# Binding an exposed strand of a universal stress protein

This site on a universal stress protein from Pseudomonadota posed a mixed chemical problem. An exposed β-strand offered backbone hydrogen bonds and hydrophobic side chains, while the surrounding helices and loops carried both positive and negative charges. A 63-residue minibinder had to accommodate all of these at once.

Target sequence: MYKHILLPLDLDNQDALPRVFDTALRLLNADGKVSLISVNSVTVHPAMMSYVSDEKLEEIRQQMKATLRELQQQYLQESQCGHTLVREGVVYDTVLYEARKRDVDLIVLPASRPGAVTYLIGSNASKIVRHSACSVMVLR

Starting binder: MKYKLYRDSKGKVVLEIDPNGFILELPDEFYVKNVKITLEEDFLVIENKNALLKVKKSQLKKI

Predicted complex (target, then binder):
């Protein structure tokens, strides 16, 4: 049973959400927390940043945070809600960094399907499993 | 290595690993006949067709 579970979520592909949350809740301690993270890789390239204002980027981040909060309210009790994190960067590296920073003891990754192009599948999942300092659950 | 995979009296899926004395509760996805177990230095890796769990040994209980 785990005290702090991190769910890396792809907000453009929500098919796996019920199963990921159900798995997390079955593994969560009675006083445990579930944090959500979404990593936006499209803002990593500096040249693309020059076409989007800082104000617009912050608006997008706040919209994504609001979506994560709604998912917490939909799937979790208030006492179970941890952080809602929106980040920019390399997906697996960012997930691992935030897991360490926040003393996460389990990362739960959604099911991988052949041909899927979501950022949480394939090499990102393999790198998280290989390099994580905490426990990792991968749904298949 | 030897292991026992069973449901306890509360209906929870439990894995016991002999002779290490490790015990852990698993999601229902692991209640299948064929489970591959690998011991690493700091981790226990448990996998089947439904899921993979890599658990840090310091988070495991002993019998």
């Amino acid at each position: 049973m785990y005290k702090h579970i991190l769910l890396p979520l792809d907000l453009d592909n929500q098919d796996a959400l019920p199963r990921v949350f159900d798995t997390a809740l079955r593994l969560l301690n009675a006083d445990g927390k579930v944090s959500l993270i979404s990593v936006n890789s499209v803002t990593v390239h500096p040249a693309m940043m020059s076409y989007v204002s800082d104000e617009k980027l912050e608006e997008i981040r706040q919209q994504m945070k609001a979506t994560l909060r709604e998912l917490q309210q939909q799937y979790l009790q208030e006492s179970q809600c941890g952080h809602t994190l929106v980040r920019e960067g390399v997906v697996y590296d960012t997930v691992l960094y935030e897991a360490r920073k926040r003393d996460v003891d389990l990362i739960v990754l959604p099911a991988s399907r052949p041909g899927a192009v979501t950022y949480l599948i394939g090499s990102n999942a393999s790198k998280i499993v290989r390099h994580s300092a905490c426990s990792v659950m991968v749904l298949r | 290595m030897k292991y026992k995979l069973y449901r306890d009296s509360k209906g929870k899926v439990v894995l016991e690993i002999d002779p290490n004395g490790f015990i852990l509760e698993l999601p229902d996805e692991f209640y299948v006949k064929n489970v591959k177990i690998t011991l690493e230095e700091d981790f226990l890796v448990i996998e089947n067709k439904n899921a993979l769990l890599k658990v840090k040994k310091s988070q495991l209980k002993k019998i």

All structures and binding effects described here, however plausible, were computed and not measured.

Initially, the binder's sixth strand paired with target Val136 and Val138, and neighboring loops reached target Arg19, Arg26 and Arg140. Each step edited the binder and was compared with the parent sequence, meaning the best design up to that point.

## Step 1: E25G/D28E/Q59L

Binder Glu25 grazed target Met1, and Asp28 formed a salt bridge with target Arg26. Gln59, in the binder's final loop, hydrogen-bonded to target Ser135 and the Asp105 backbone. Predicted affinity fell sharply with these edits. Gly25 made no lasting contact, Glu28 ceded the salt bridge to binder Glu29, and Leu59 only brushed target Tyr2 and Ser135. Leucine cannot replace glutamine's side-chain hydrogen bonds, which probably contributed.

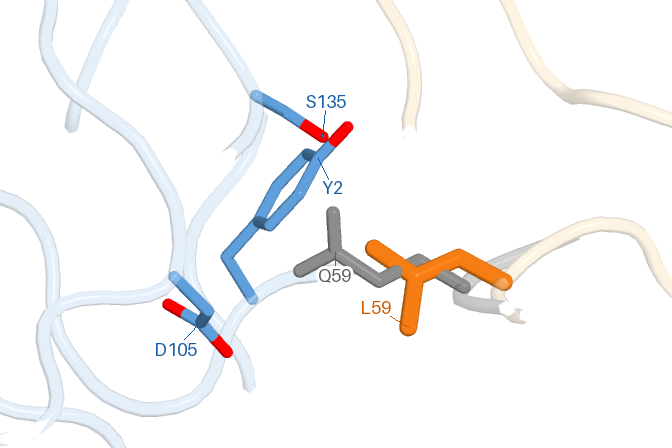
Q59L near target Tyr2, Asp105 and Ser135, with the old side chain gray, the new one orange and target residues blue. Each close-up shows one of several predicted models, with close polar atoms joined by dashes; only those that persist from model to model count as bonds in the text.

## Step 2: K56P/Q59R

Binder Lys56, on the pairing strand, hydrogen-bonded to target Ala133 and Ser135, while Gln59 engaged target Asp105 and Ser135. The double edit was computed to be favorable and became the parent sequence. Pro56 rested against target Cys134 and Ser135. Arg59 formed a salt bridge with target Asp105, lay against Tyr2 and bonded to the Met1 backbone, while binder Glu29 paired with target Arg26. Arginine's reach and charge plausibly suited this corner, and proline may have stiffened the strand, but their contributions were not separated.

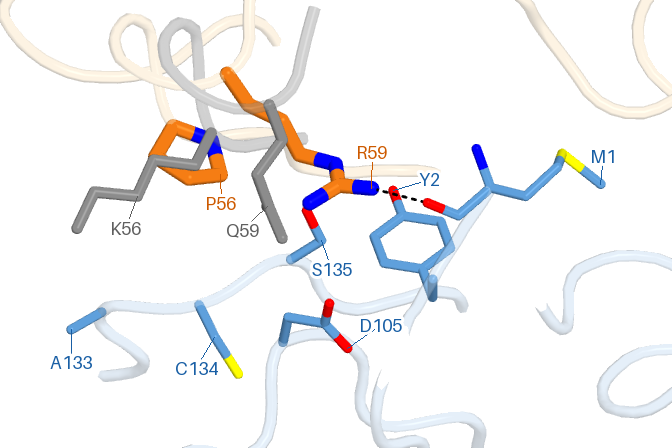
Q59R and K56P with target Met1, Tyr2, Asp105 and Ala133 to Ser135.

## Step 3: K49P/P56K

Lys49, in the binder loop preceding the pairing strand, lightly touched target Tyr119 and Arg140; Pro56 sat against target Cys134 and Ser135. The pair was predicted to impair binding. Pro49 remained peripheral, and Lys56 recovered its original hydrogen bonds. Those bonds may have been worth less here than proline's fit, although Pro49 could also have contributed.

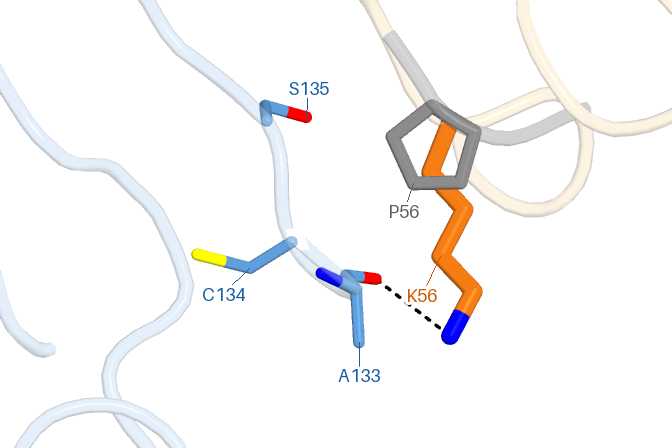
P56K beside target Ala133, Cys134 and Ser135.

## Step 4: E25D/F43R/N50L/L53A

Binder Phe43 and Leu53 made hydrophobic contacts with target Ala133 and Met137, respectively. The Asn50 backbone bonded to target Arg19 and Arg140, and Glu25 skimmed target Met1. This set was predicted to be severely damaging, and no reliable binding arrangement emerged. Losing hydrophobic contacts while putting leucine in a polar loop could explain it, though no single edit could be blamed.

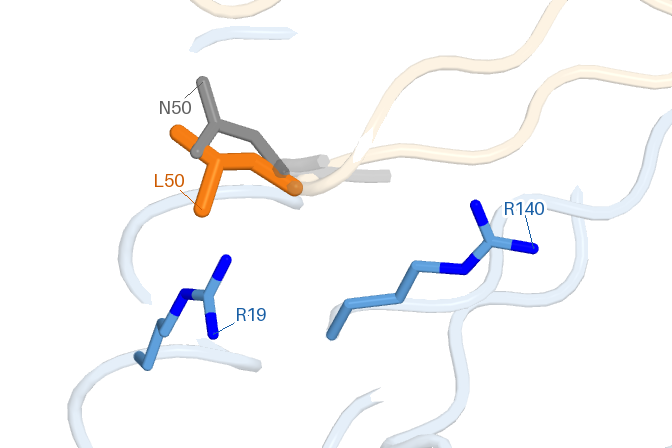
N50L near target Arg19 and Arg140, with the variant laid onto the earlier design's pose.

## Step 5: K49P/K54R

Binder Lys49 was marginal to the interface. Lys54 paired its backbone with target Val136, leaned on Val129 and bonded to the backbones of Val129 and Arg130. The edits were predicted to be tolerated, with essentially no change, and were not kept. Pro49 grazed target Arg140, while Arg54 preserved the lysine's contacts except that with Arg130. Either long, basic side chain apparently suited the end of this target helix.

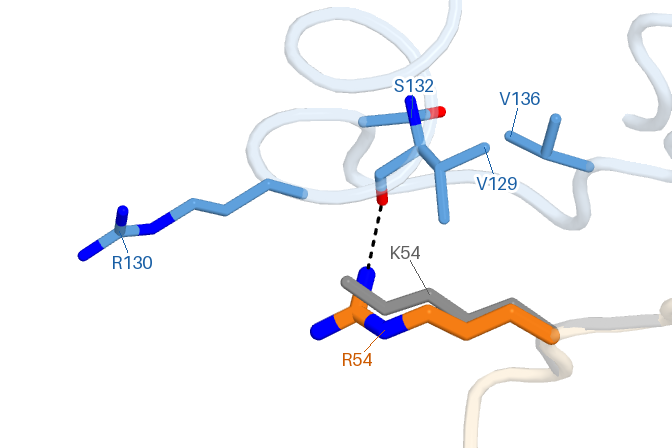
K54R among target Val129, Arg130, Ser132 and Val136.

## Step 6: K49F/L53V

Binder Lys49 lay at the fringe near target Tyr119 and Arg140, and Leu53 pressed against target Met137. These substitutions were expected to reduce affinity. Phe49 found only a glancing contact with Arg140, and Val53 still met Met137. The shorter valine may have filled the space less well, but the contacts did not clearly explain the loss.

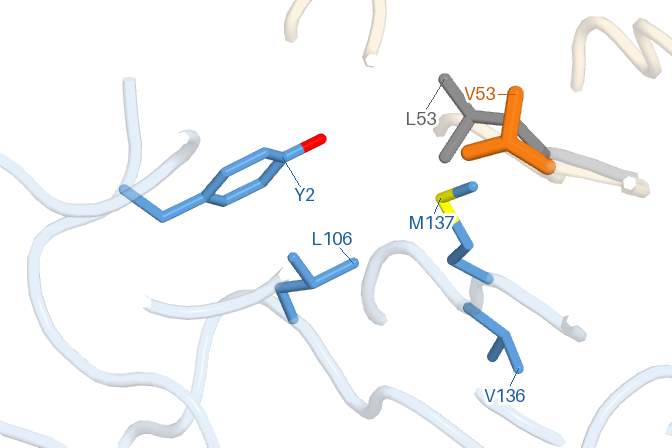
L53V with target Tyr2, Leu106, Val136 and Met137.

## Step 7: E25W/R59W

Both edits concerned the target's N-terminus, where binder Glu25 brushed Met1 and Arg59 engaged Met1, Tyr2 and nearby Asp105. The tryptophan pair was computed to be strongly unfavorable and gave no trustworthy complex. Tryptophan cannot form arginine's salt bridge, and either bulky ring might have crowded this corner.

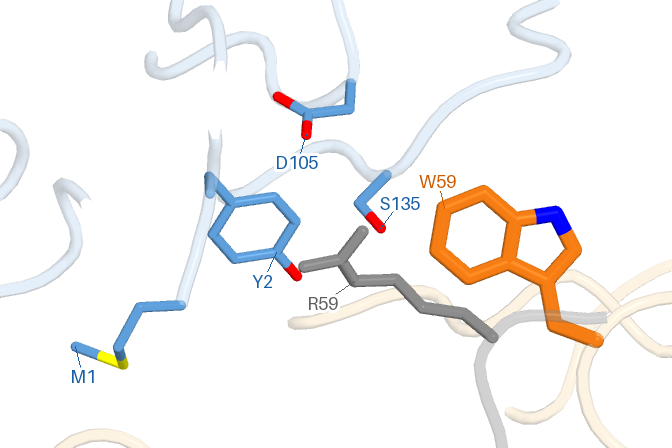
R59W near target Met1, Tyr2, Asp105 and Ser135, with the variant laid onto the earlier design's pose.

## Step 8: P27L/K54E

Binder Pro27, in a loop, nestled against target Leu27 and Met137, while Lys54 bonded to the backbone at target Val129 and Arg130. Predicted affinity fell. The binder's new leucine kept the proline's contacts and added target Arg26. Glu54 retained strand pairing but lost the bonds to the helix, and binder Arg59 shifted away from target Met1 and Tyr2. A carboxylate cannot donate hydrogen bonds to backbone carbonyls, making the charge reversal a likely contributor.

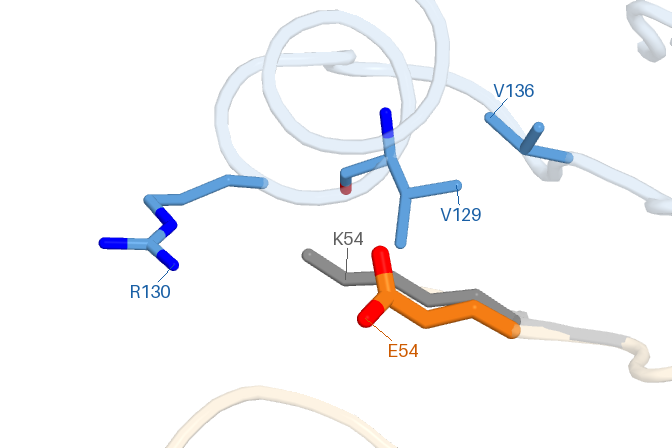
K54E beside target Val129, Arg130 and Val136.

## Step 9: A51R/P56T

On the pairing strand, binder Ala51 lightly touched target Met137, Val138 and Arg140, and Pro56 met target Cys134 and Ser135. The combination was predicted to impair binding. Thr56 kept contact with both partners. Arg51 reached target Met137 and Leu139 but came close to target Arg19, whose bond to binder Asn50 disappeared. Repulsion between the arginines may have outweighed the added packing.

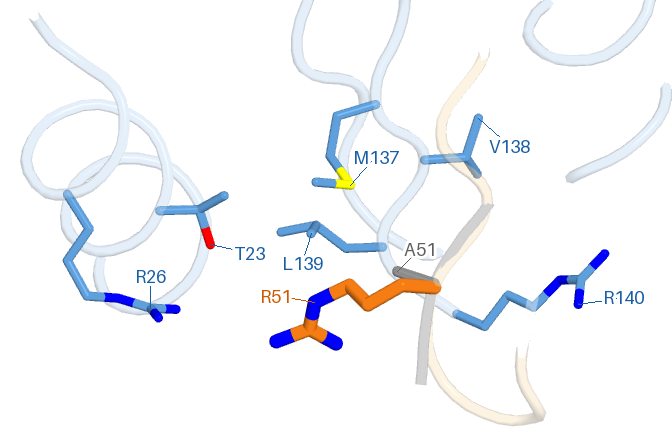
A51R with target Thr23, Arg26 and Met137 to Arg140.

## Step 10: N48G/K49P/K54R

The backbone of binder Asn48 bonded to target Arg140, beside the loosely engaged Lys49, while Lys54 met the helix end at target Val129 and Arg130. This trio was expected to enhance affinity and became the parent sequence. Gly48 kept the backbone bond, Pro49 stayed peripheral, and Arg54 bonded to the backbones of target Val129 and Ser132. Since K49P/K54R alone had been neutral, N48G made the difference in this background. Glycine may have eased the loop's turn next to proline.

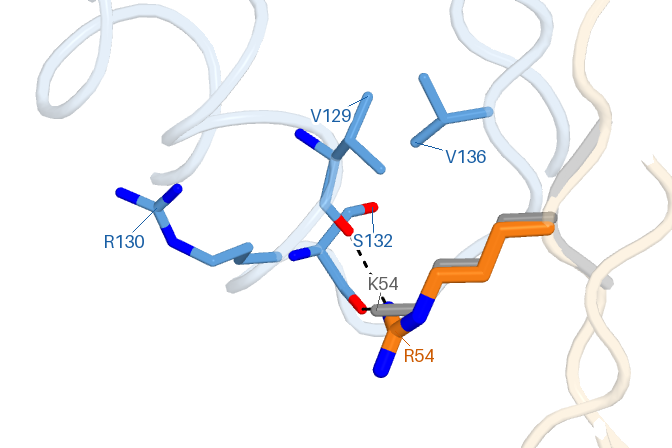
K54R with target Val129, Arg130, Ser132 and Val136.

## Step 11: K33G/E47D/P56K/I63R

Binder Lys33 and Ile63 had no persistent target contacts, Glu47 formed a salt bridge with target Arg140, and Pro56 adjoined target Cys134 and Ser135. Predicted affinity held about level, so the parent sequence stayed. Gly33 and Arg63 remained uninvolved, Asp47 kept the bridge, and Lys56 still contacted both of proline's partners. Any advantage of proline was apparently dependent on context or offset by the other edits.

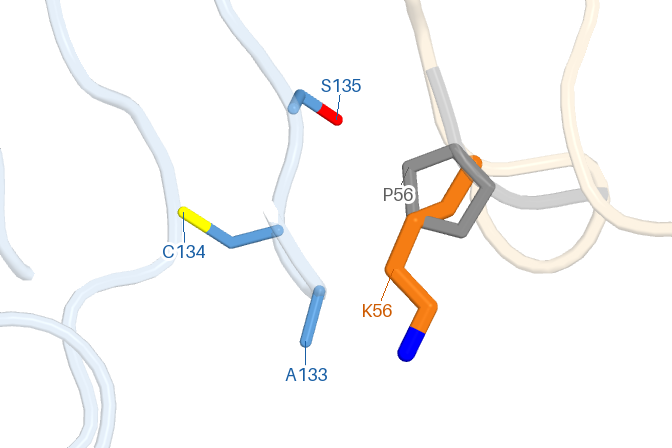
P56K near target Ala133, Cys134 and Ser135.

## Step 12: F43L/A51M/V55I/R59H

Binder Phe43 lay against target Ala133, and Ala51 against target Met137. Val55 grazed target Tyr2 and Ser135, while Arg59 engaged target Met1 and Tyr2. The edits were expected to reduce affinity greatly. Met51 added contact with target Leu139 and Ile55 stayed marginal, but Leu43 lost its partner and His59 moved to target Ala133 and Cys134. Shorter side chains at 43 and 59 plausibly loosened this end of the interface.

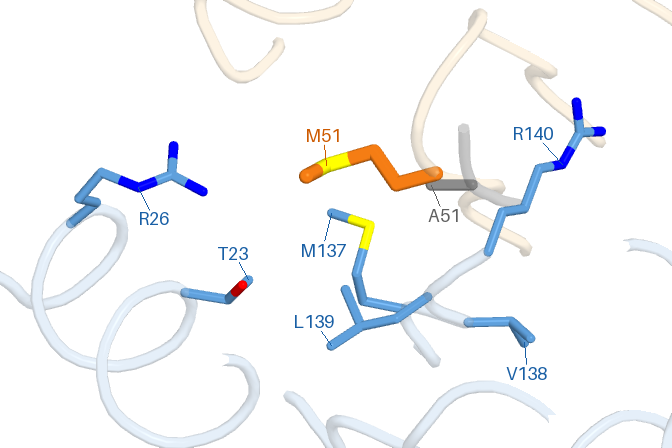
A51M among target Thr23, Arg26 and Met137 to Arg140.

## Step 13: F30W/L52M

Binder Phe30, in a loop, skimmed target Met137, and Leu52 both paired with and leaned on target Val138. The result was computed to be unfavorable. Trp30 pressed on Met137 and Met52 added target Val129, yet binder Pro27 and Glu29 lost Met137, and Phe43 lost target Ala133. The new side chains may have displaced existing contacts as they made their own.

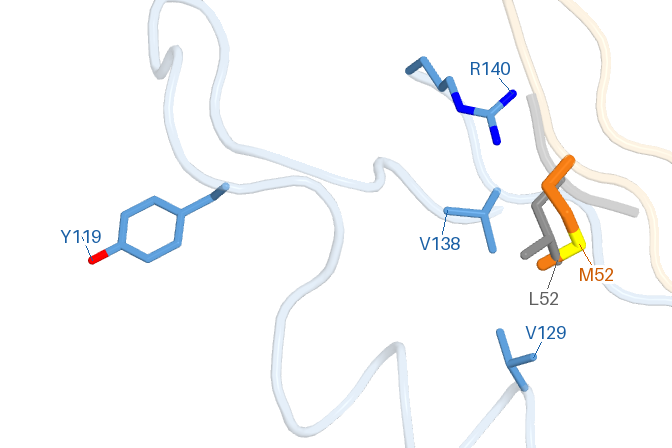
L52M with target Tyr119, Val129, Val138 and Arg140.

## Step 14: G48L/N50D/L53A

Binder Gly48 and Asn50 bonded through their backbones to target Arg140, with Asn50 also engaging target Arg19. Leu53 covered target Met137. Predicted affinity dropped steeply. Asp50 gained a salt bridge with Arg19, but Leu48 lost the backbone bond and Ala53 scarcely reached Met137. A disturbed turn and poorer hydrophobic packing probably outweighed the new charge pair.

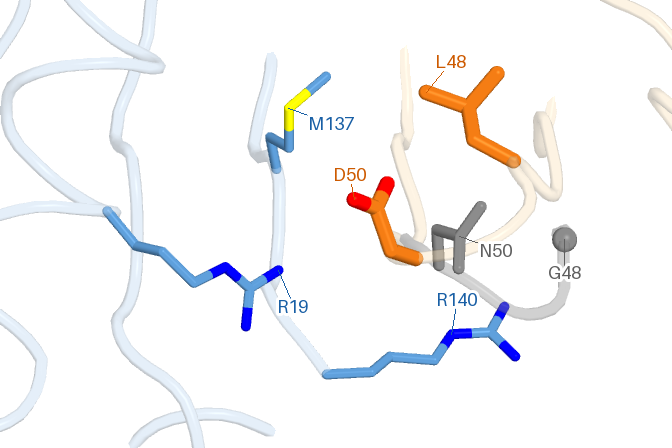
N50D and G48L near target Arg19, Met137 and Arg140.

## Step 15: S9K/N20E/E47D/N50D

Binder Ser9 and Asn20 had no stable target contacts. Glu47 paired with the charge of target Arg140, and the Asn50 backbone bonded to target Arg19 and Arg140. This set was predicted to be advantageous and became the parent sequence. Lys9 and Glu20 stayed out of contact, while Asp47 and Asp50 preserved their predecessors' interactions. Extra negative charge near the arginines may have helped, but Asp50 formed no salt bridge here and no edit was isolated.

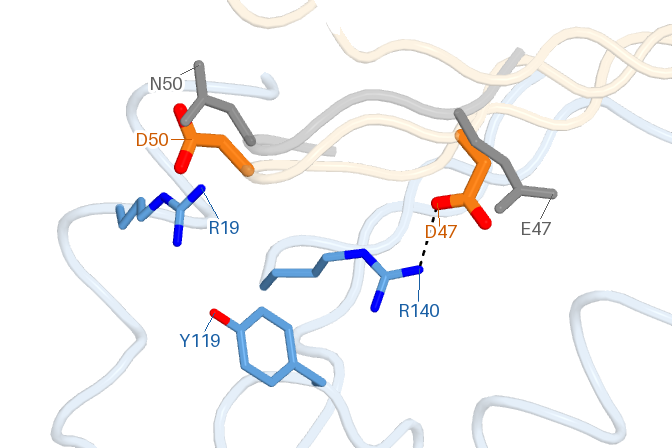
N50D and E47D with target Arg19, Tyr119 and Arg140.

## Step 16: V13I/E29D/V35I/P56K

Binder Val13 and Val35 lacked steady target contacts, Glu29 formed a salt bridge with target Arg26, and Pro56 rested on target Cys134 and Ser135. The edits were predicted to be highly damaging. Neither isoleucine engaged the target, and Asp29 kept the bridge. Lys56 bonded to Ser135 without proline's packing, and binder Pro27 lost target Met137. These shifts did not readily explain so large a fall, especially as Lys56 had been tolerated in step 11.

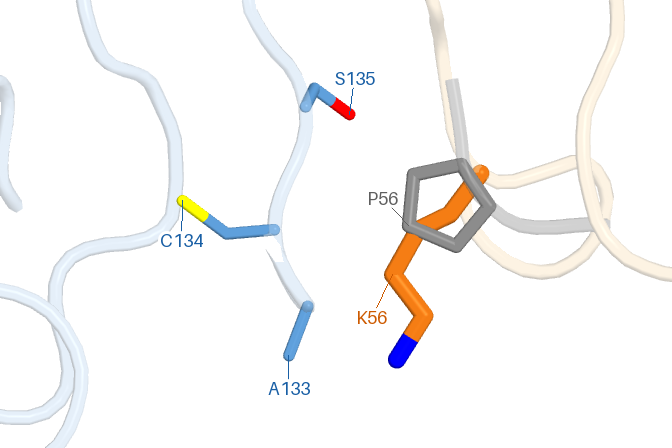
P56K alongside target Ala133, Cys134 and Ser135.

## The resulting design

The best design came from step 15 and carried S9K/N20E/E47D/N48G/K49P/N50D/K54R/K56P/Q59R. It was predicted to bind far better than the starting binder, with a confidently modelled interface.

Final binder: MKYKLYRDKKGKVVLEIDPEGFILELPDEFYVKNVKITLEEDFLVIDGPDALLRVPKSRLKKI

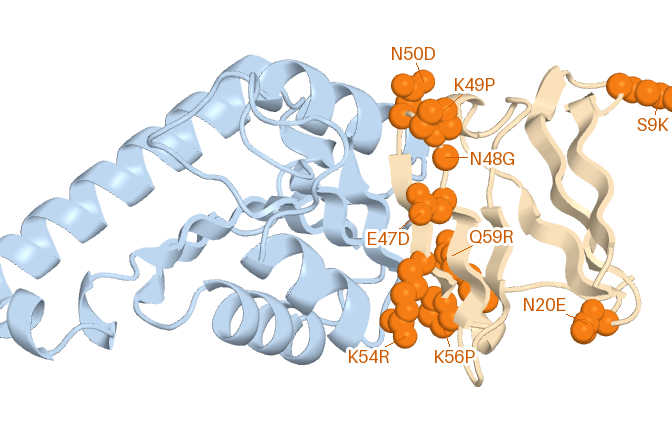
The whole final complex, with the target pale blue, the binder pale orange and side chains that differ from the start as orange spheres.

## What the predictions favored at this site

The predictions favored a binder strand whose backbone, at positions 52 and 54, paired with target Val138 and Val136. Hydrophobic support came from binder Leu53, Pro27 and Phe30 around target Met137, Leu52 against target Val129, and Phe43 against target Ala133.

Charge preferences were local. Binder position 54 suited lysine or arginine, able to donate hydrogen bonds to the helix end at target Val129. Position 59 suited arginine, reaching target Met1, Tyr2 and Asp105. Acidic binder residues at 29 and 47 complemented target Arg26 and Arg140. Glycine at 48 was favored beside Pro49, in a loop whose backbone at 48 and 50 held Arg140. Proline at 56 fitted target Cys134 and Ser135, though it was not always essential.

Although tested only in combinations, the edits to avoid on this evidence were shrinking binder Leu53, replacing Phe43, making position 54 acidic, placing arginine at 51 near target Arg19, and putting leucine, tryptophan or histidine at 59. Added bulk that created new contacts repeatedly came with the loss of established ones and with lower predicted affinity.